The surface this nanobody covered is a mostly helical patch on a HEAT repeat domain-containing protein from Herbaspirillum. It combines exposed leucine and tyrosine side chains with a proline-histidine loop and a scattering of polar and charged groups.

Target sequence: MYKLYDEYLGRDFSSDYWSDEGISQAGLILSRFTDSDWSALATSCLGKPEKWGIRCAETLGDIQSYNAILVLLQLLKSVNSDIRVAVLDSIRSHLSSAAYISPHVQEITDAVAQIRESRGVDHIVNLVLTSIEKQMVRLQMG

Starting nanobody (VHH): DVQLQESGGGLVQAGGSLRLSCAASGSISKHVLFGWWRQAPGKEREFVARIFGQGYVFLADSVKGRFTISIDSAENTLALQMNRLKPEDTAVYYCFAGGRDVYWGQGTQVTVSS

Predicted complex (target, then binder):
């Protein structure tokens, strides 16, 4: 299943098709991942192009598995700040999974701080970062 | 279902070494994240080291160059070699495994005397 997902994310989609159908279809592929497929994704995701990395992060936001968190954490190591922002946006969808997120609060908090420090933060990115910071405080208290 | 059990904690003088082990009971996939977190008295649990597969190692900045994480997949054991220990390394050390779900060990005390 990993090779199918990898190839699918690399296709030449319009933005409308990706938003309307592409994410959902990629999610269906992910729903059939074995542990071996998740391992292959986690070990290969940093070597992929920017658009692929953003798509990967976007498809992981709704996957109810710690495996999705693992891949998001790997992508969070990207040198590409647009990938890191997409990762943080998808992590917001996982913040209700306290058992999965709480081991990683410091790493996520550090990534938020790095983005605020390293570039001018537009309004939408700032809203994402602020939302994460507020919820990280709640996870640390609970 | 997975159970994790730590061993190898104890009292050591500053500058000394300890080796922690974590045994996984039950069936555990080799395709999981393993790691060590620690919690000092009055502080939040903090990340120490994690490994995924056979080669994707991440260490906290505070332990880089001093700690080494390894996995023996044949024995389903995770190890943390801790060298040049400092009093600030004093904590309960917890083993963690994450795959489809997450599992924590019970913790082992490490105390570093000055």
């Amino acid at each position: 299943m990993y090779k199918l997902y990898d190839e699918y994310l690399g296709r030449d989609f319009s933005s409308d098709y990706w938003s309307d159908e592409g994410i959902s279809q990629a999610g269906l592929i992910l729903s059939r991942f074995t542990d071996s497929d998740w391992s292959a994704l986690a070990t290969s995701c940093l070597g992929k192009p920017e658009k692929w990395g953003i798509r990967c992060a976007e498809t992981l936001g709704d996957i109810q598995s710690y495996n999705a968190i693992l891949v998001l954490l790997q992508l969070l190591k990207s040198v590409n700040s647009d990938i890191r922002v997409a990762v943080l946006d998808s992590i917001r969808s996982h913040l209700s999974s306290a058992a999965y997120i709480s081991p990683h609060v410091q790493e996520i908090t550090d990534a938020v701080a790095q983005i605020r420090e390293s570039r001018g933060v537009d309004h939408i990115v700032n809203l994402v970062l602020t939302s994460i910071e507020k919820q990280m405080v709640r996870l640390q208290m609970g | 279902d997975v159970q994790l059990q730590e061993s190898g904690g104890g009292l050591v003088q500053a500058g000394g070494s300890l080796r922690l082990s974590c045994a996984a009971s039950g069936s555990i996939s080799k395709h999981v994240l393993f790691g060590w977190w620690r919690q000092a008295p009055g502080k939040e649990r903090e990340f120490v080291a994690r490994i995924f597969g056979q080669g994707y190692v991440f260490l906290a900045d505070s332990v880089k160059g001093r700690f080494t994480i390894s996995i023996d997949s044949a024995e389903n054991t995770l190890a943390l070699q801790m060298n040049r220990l400092k009093p600030e390394d004093t904590a309960v050390y917890y083993c963690f495994a994450g795959g489809r779900d997450v599992y924590w060990g019970q913790g082992t005390q490490v105390t570093v005397s000055s």

All structures and binding outcomes here came from computation; none was measured. Numbering runs sequentially along each chain, not by an antibody scheme.

In the starting model, CDR1 lay against target D35, S39 and L70, CDR2 reached target T43 and K77, and CDR3 covered target Y66, N67 and Y100. Each mutant was compared with the reference, meaning the best design up to that point.

The first mutant combined H31F in CDR1 with R100H in CDR3. Binder H31 had rested against target D35 and S36 and hydrogen-bonded to S39. Binder R100 had formed a salt bridge with target D35, plus backbone-mediated hydrogen bonds to F33 and Y100. Relative to the reference, predicted binding deteriorated sharply. No reliable pose emerged. Both substitutions removed polar groups that had partners, so either could have been responsible.

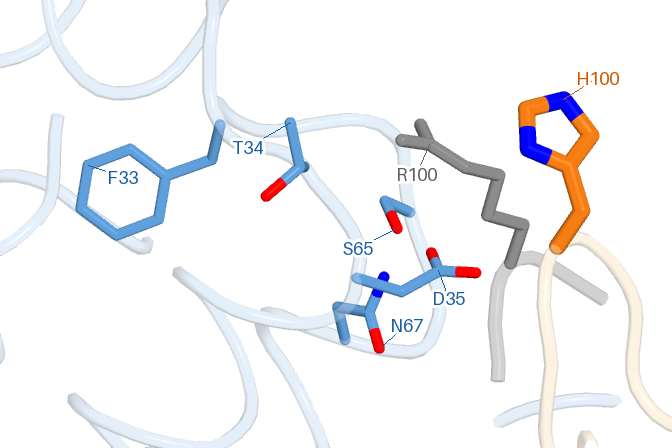
R100H overlaid on the earlier pose near target F33, T34, D35, S65 and N67, with the old side chain gray, the new one orange and target residues blue. In every panel, a dashed line is a polar contact in that particular model; only those that persist from model to model count as bonds in the text.

Next came R100H alone, replacing the arginine paired with target D35. The prediction: a worse binder, though less drastically so than the double mutant. Its placement was uncertain, but histidine is shorter and mostly neutral, so it probably could not maintain the salt bridge.

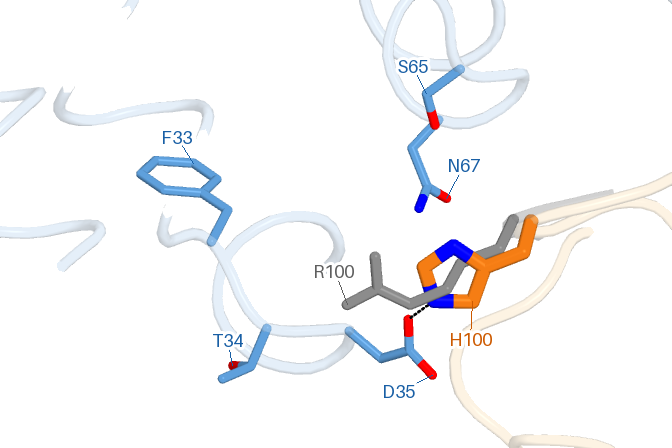
R100H with target F33, T34, D35, S65 and N67.

D101G changed a CDR3 aspartate that only grazed target Y100. Against the target, this mutant was predicted to perform far worse than the reference, and it had no dependable pose. So faint a contact does not explain the drop; perhaps the aspartate helped shape the loop.

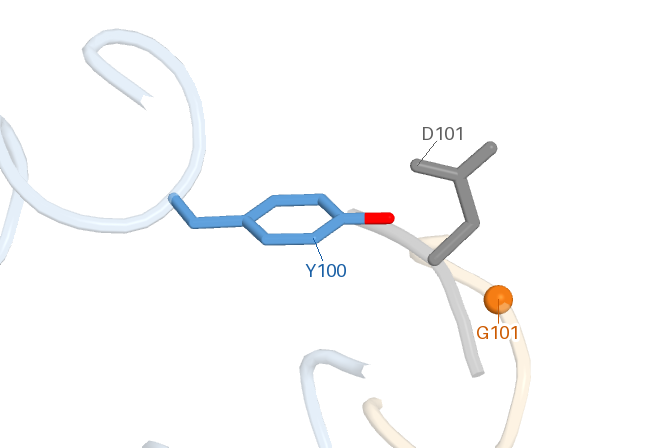
D101G beside target Y100.

F96L and G99W were tried together in CDR3. Binder F96 had leaned on target Y66 and P103, while G99 had shared a backbone hydrogen bond with target N67. Basically, the pair pushed modelled binding steeply downward. With no trustworthy pose, both a clash from the bulky tryptophan and lost aromatic packing remained plausible causes.

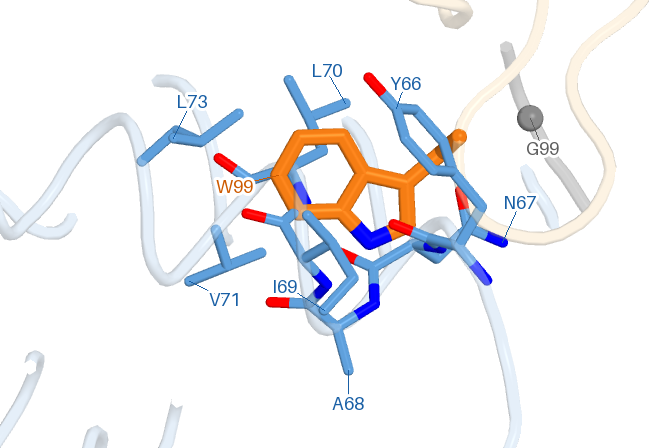
G99W overlaid on the earlier pose among target Y66, N67, L70 and their neighbours.

F52M replaced a CDR2 ring that sat against target S39, A42, T43 and L70. It was a predicted gain for binding, and this mutant became the reference. M52 now touched target Q74. Elsewhere, binder V32 picked up target W38 and L70, binder Y56 reached target L46, and binder H31 lost its packing. Flexible methionine may have let the neighbouring loops settle onto more hydrophobic surface than the rigid ring allowed.

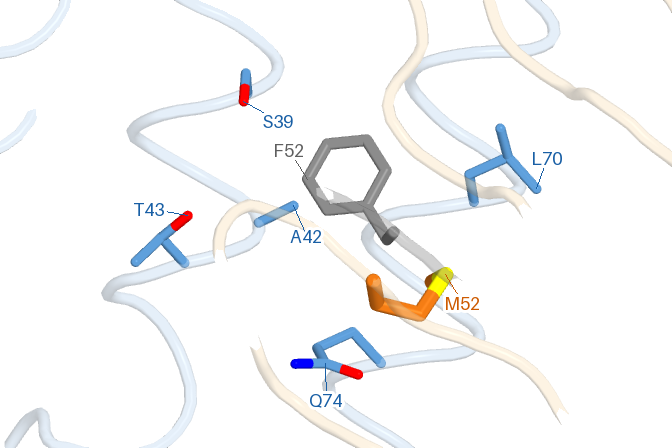
F52M with target S39, A42, T43, L70 and Q74.

On that background, F58L in CDR2 was paired with R100D. Binder F58 had lain along target Q74 and K77, and R100 still had its salt bridge to target D35. This form was expected to grip the target far less tightly, and it could not be placed with confidence. An aspartate facing target D35 would probably be repelled, although the smaller leucine may also have cost packing.

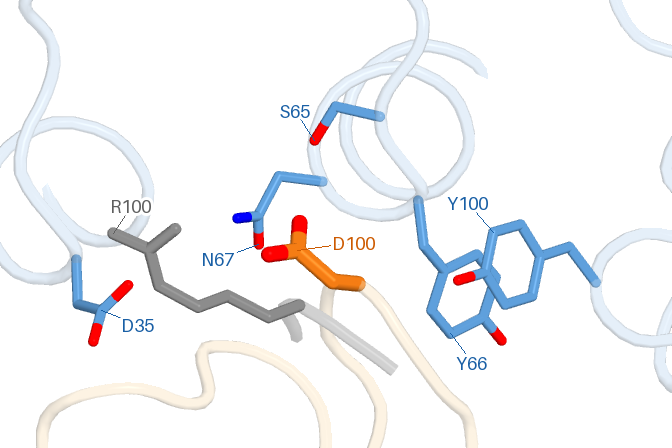
R100D overlaid on the earlier pose near target D35, S65, Y66, N67 and Y100.

Q54T altered a CDR2 glutamine that merely brushed target S39 and T43. Compared with the reference, computed binding deteriorated badly, leaving no clear pose. The contacts offer little explanation, though a beta-branched residue might have distorted this glycine-flanked turn.

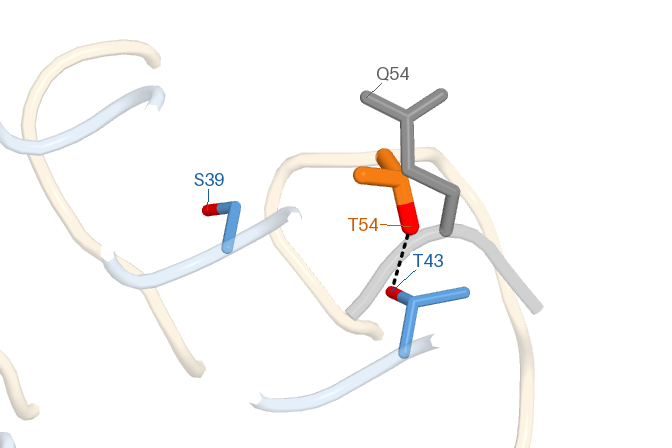
Q54T beside target S39 and T43.

D101N put an amide in place of the aspartate, which at this stage lightly touched target Y66 and Y100. The model's verdict: a much worse binder, without a settled pose. Since asparagine keeps roughly the same size and fared badly just as glycine had, the carboxylate itself probably mattered.

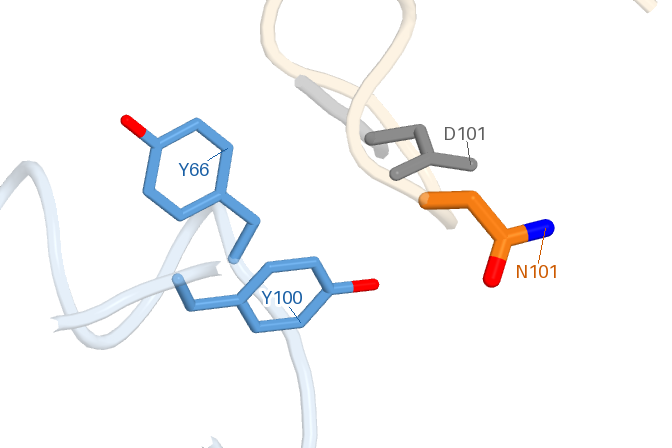
D101N beside target Y66 and Y100.

L33M in CDR1 came with V102P in CDR3. Binder L33 had contacted target L70, and V102 had rested on target Y66 and Y100. This mutant performed better than the reference in the prediction, and both substitutions were carried forward. M33 kept target L70 and added H104, P102 kept both tyrosines, and binder D101 gained a hydrogen bond to target Y100. Binder Y56 let go of target L46 and Q74, as did binder F96 of target P103. Methionine's reach or proline's stiffening of the loop could have helped, but neither was tested alone.

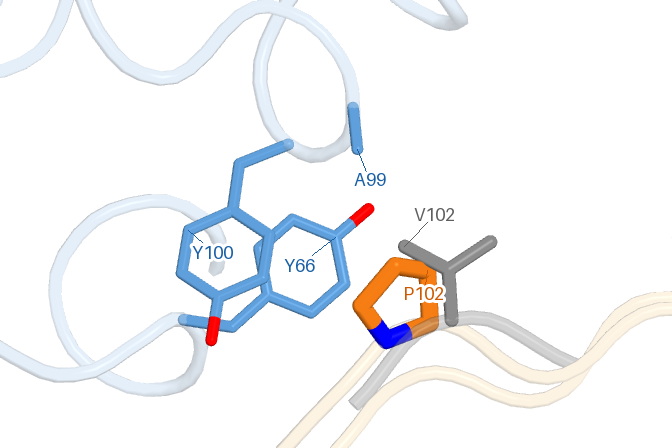
V102P with target Y66, A99 and Y100.

G53A was then combined with D101K. Binder G53, in CDR2, had skimmed target S39, A42 and T43, and D101 had its new hydrogen bond to target Y100. In short, these pushed predicted binding a long way down. A53 only grazed target S39, K101 only brushed target Y66 and Y100, and binder Q54 lost its backbone hydrogen bond to target T43. Removing the carboxylate was a likely cause, and the added methyl may also have displaced CDR2.

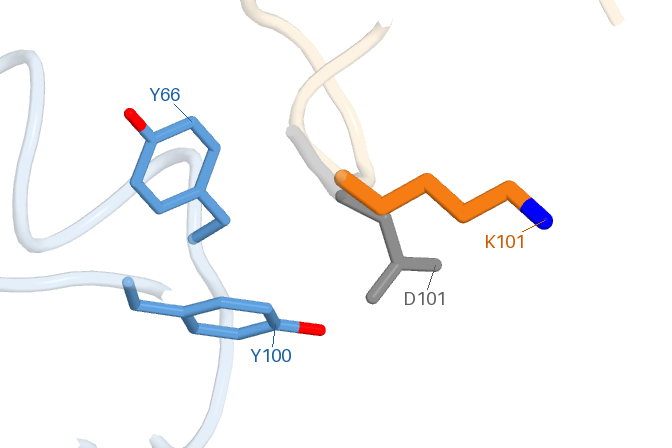
D101K beside target Y66 and Y100.

Another mutant joined G55E, at a CDR2 position with no stable target contact, to D101K, again replacing the partner of target Y100. The combination was a large computed loss for binding. The pose shifted, and neither new side chain found a lasting partner. Binder K30, W37 and Q54 lost interactions with target D35, P103 and T43, respectively. This fit the earlier results at position 101, although G55E could have contributed.

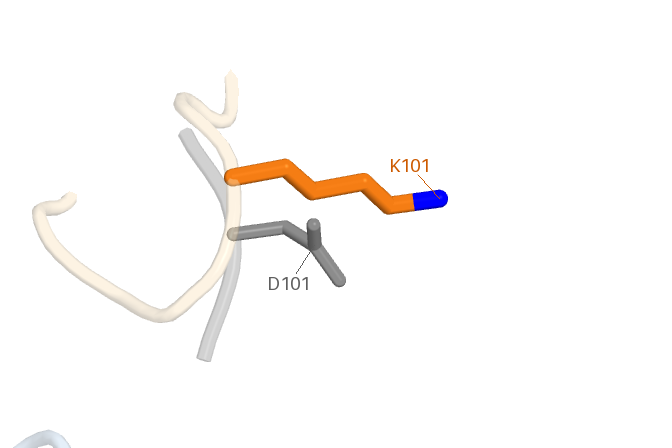
D101K with the old binder overlaid on the new pose and no target residue near enough to draw.

K30S shortened a CDR1 lysine that lay against target D35. The K30S form was predicted to grip the target about as tightly, and the reference kept its lysine. Serine still touched D35, while binder Y56 regained target L46 and Q74. Apparently this contact needed neither length nor positive charge.

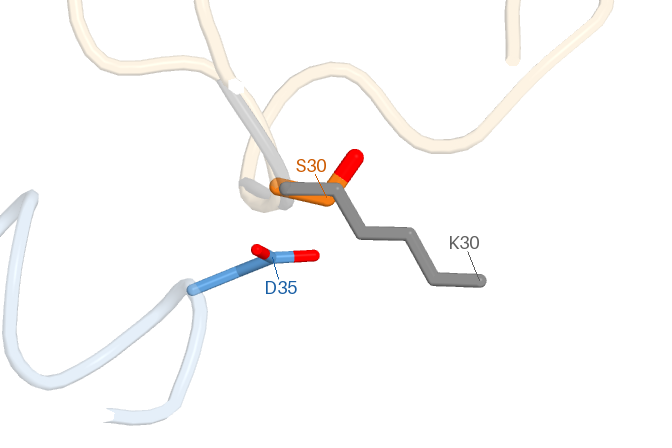
K30S beside target D35.

G99I added a branched side chain where the binder's backbone bonded to that of target N67. Relative to the reference, modelled binding deteriorated severely, with no convincing pose. As with tryptophan here, bulk probably kept the backbones apart, or the loop needed a conformation that favors glycine.

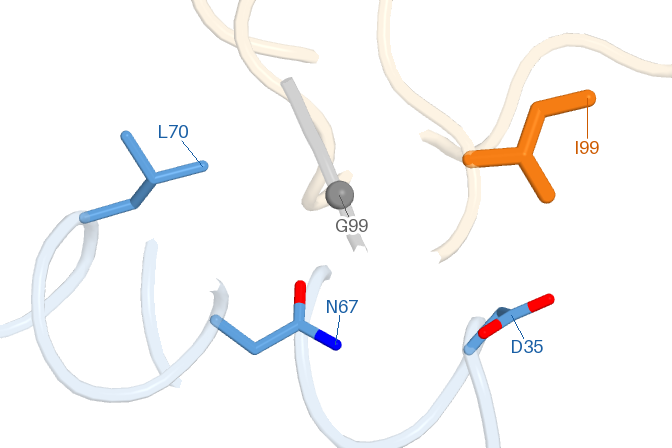
G99I overlaid on the earlier pose near target D35, N67 and L70.

F58Y added a hydroxyl to the ring lying on target Q74 and K77. The computed result: a far worse binder. Y58 retained only K77, binder M33 lost target H104, and binder R100 lost its salt bridge to target D35. Binder D61 also came near the like-charged target D110. A new backbone bond from R100 to target Y66 and packing of D101 on target Y100 did not compensate. Accommodating the hydroxyl may have disturbed the fit across the interface.

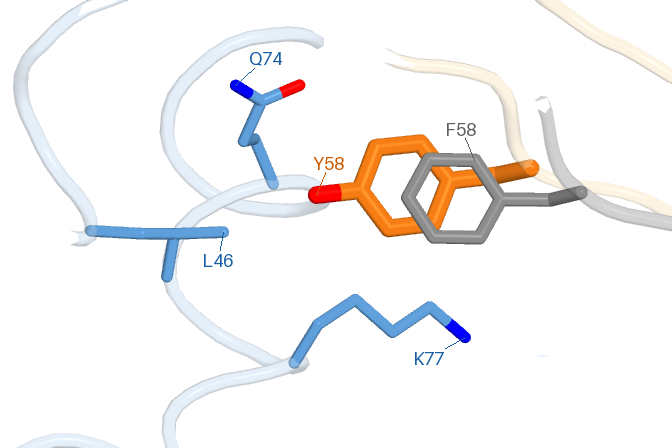
F58Y with target L46, Q74 and K77.

F96I replaced the CDR3 ring that met target Y66. Basically, it drove expected binding sharply downward, and no reliable pose was found. Together with the earlier leucine-containing mutant, this suggested that the site needed a flat aromatic ring and that hydrophobicity alone was insufficient.

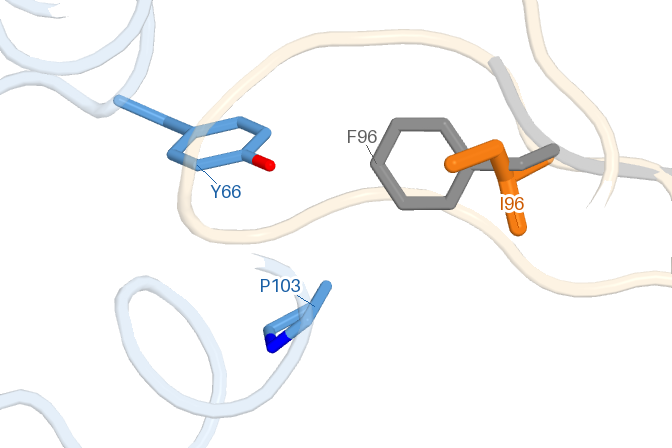
F96I overlaid on the earlier pose near target Y66 and P103.

S29P changed a CDR1 serine that had hydrogen-bonded to target D35 at the start but had no persistent contact in the reference. It was a heavy predicted loss for binding, with the pose unresolved. Direct contacts cannot account for that; proline may have bent CDR1 out of shape.

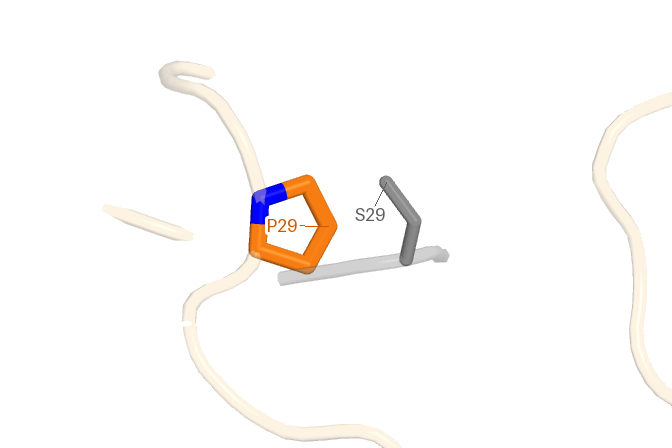
S29P overlaid on the earlier pose, with no target residue near enough to draw.

The best design overall carried L33M, F52M and V102P. It was predicted to bind far better than the starting nanobody, although confidence in its modelled interface was only moderate.

Final sequence: DVQLQESGGGLVQAGGSLRLSCAASGSISKHVMFGWWRQAPGKEREFVARIMGQGYVFLADSVKGRFTISIDSAENTLALQMNRLKPEDTAVYYCFAGGRDPYWGQGTQVTVSS

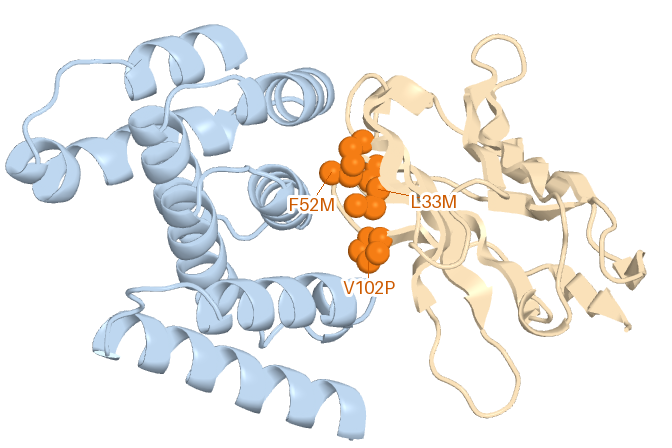
The whole final complex, with the target pale blue, the binder pale orange and the side chains changed from the start as orange spheres.

For this target, the predictions favored flexible hydrophobic side chains around target L70, with binder M33 and M52 alongside V32. They favored phenylalanine at binder 58 against target Q74 and K77, and at 96 against target Y66, with P102 accommodated beside the target tyrosines. Framework W37 and W104 covered target P103, and binder R50 paired with target E107, though these were never varied.

The preferred polar arrangement in CDR3 was glycine at 99 for the backbone bond to target N67, arginine at 100 facing target D35, and aspartate at 101 facing target Y100. Binder position 30 tolerated serine. The predictions argued against bulk at binder 99, removing or reversing the charges at 100 and 101, a hydroxyl at 58 and an aliphatic residue at 96. They also disfavored proline at 29 and threonine at 54, so a loop residue with little target contact was not necessarily free to change.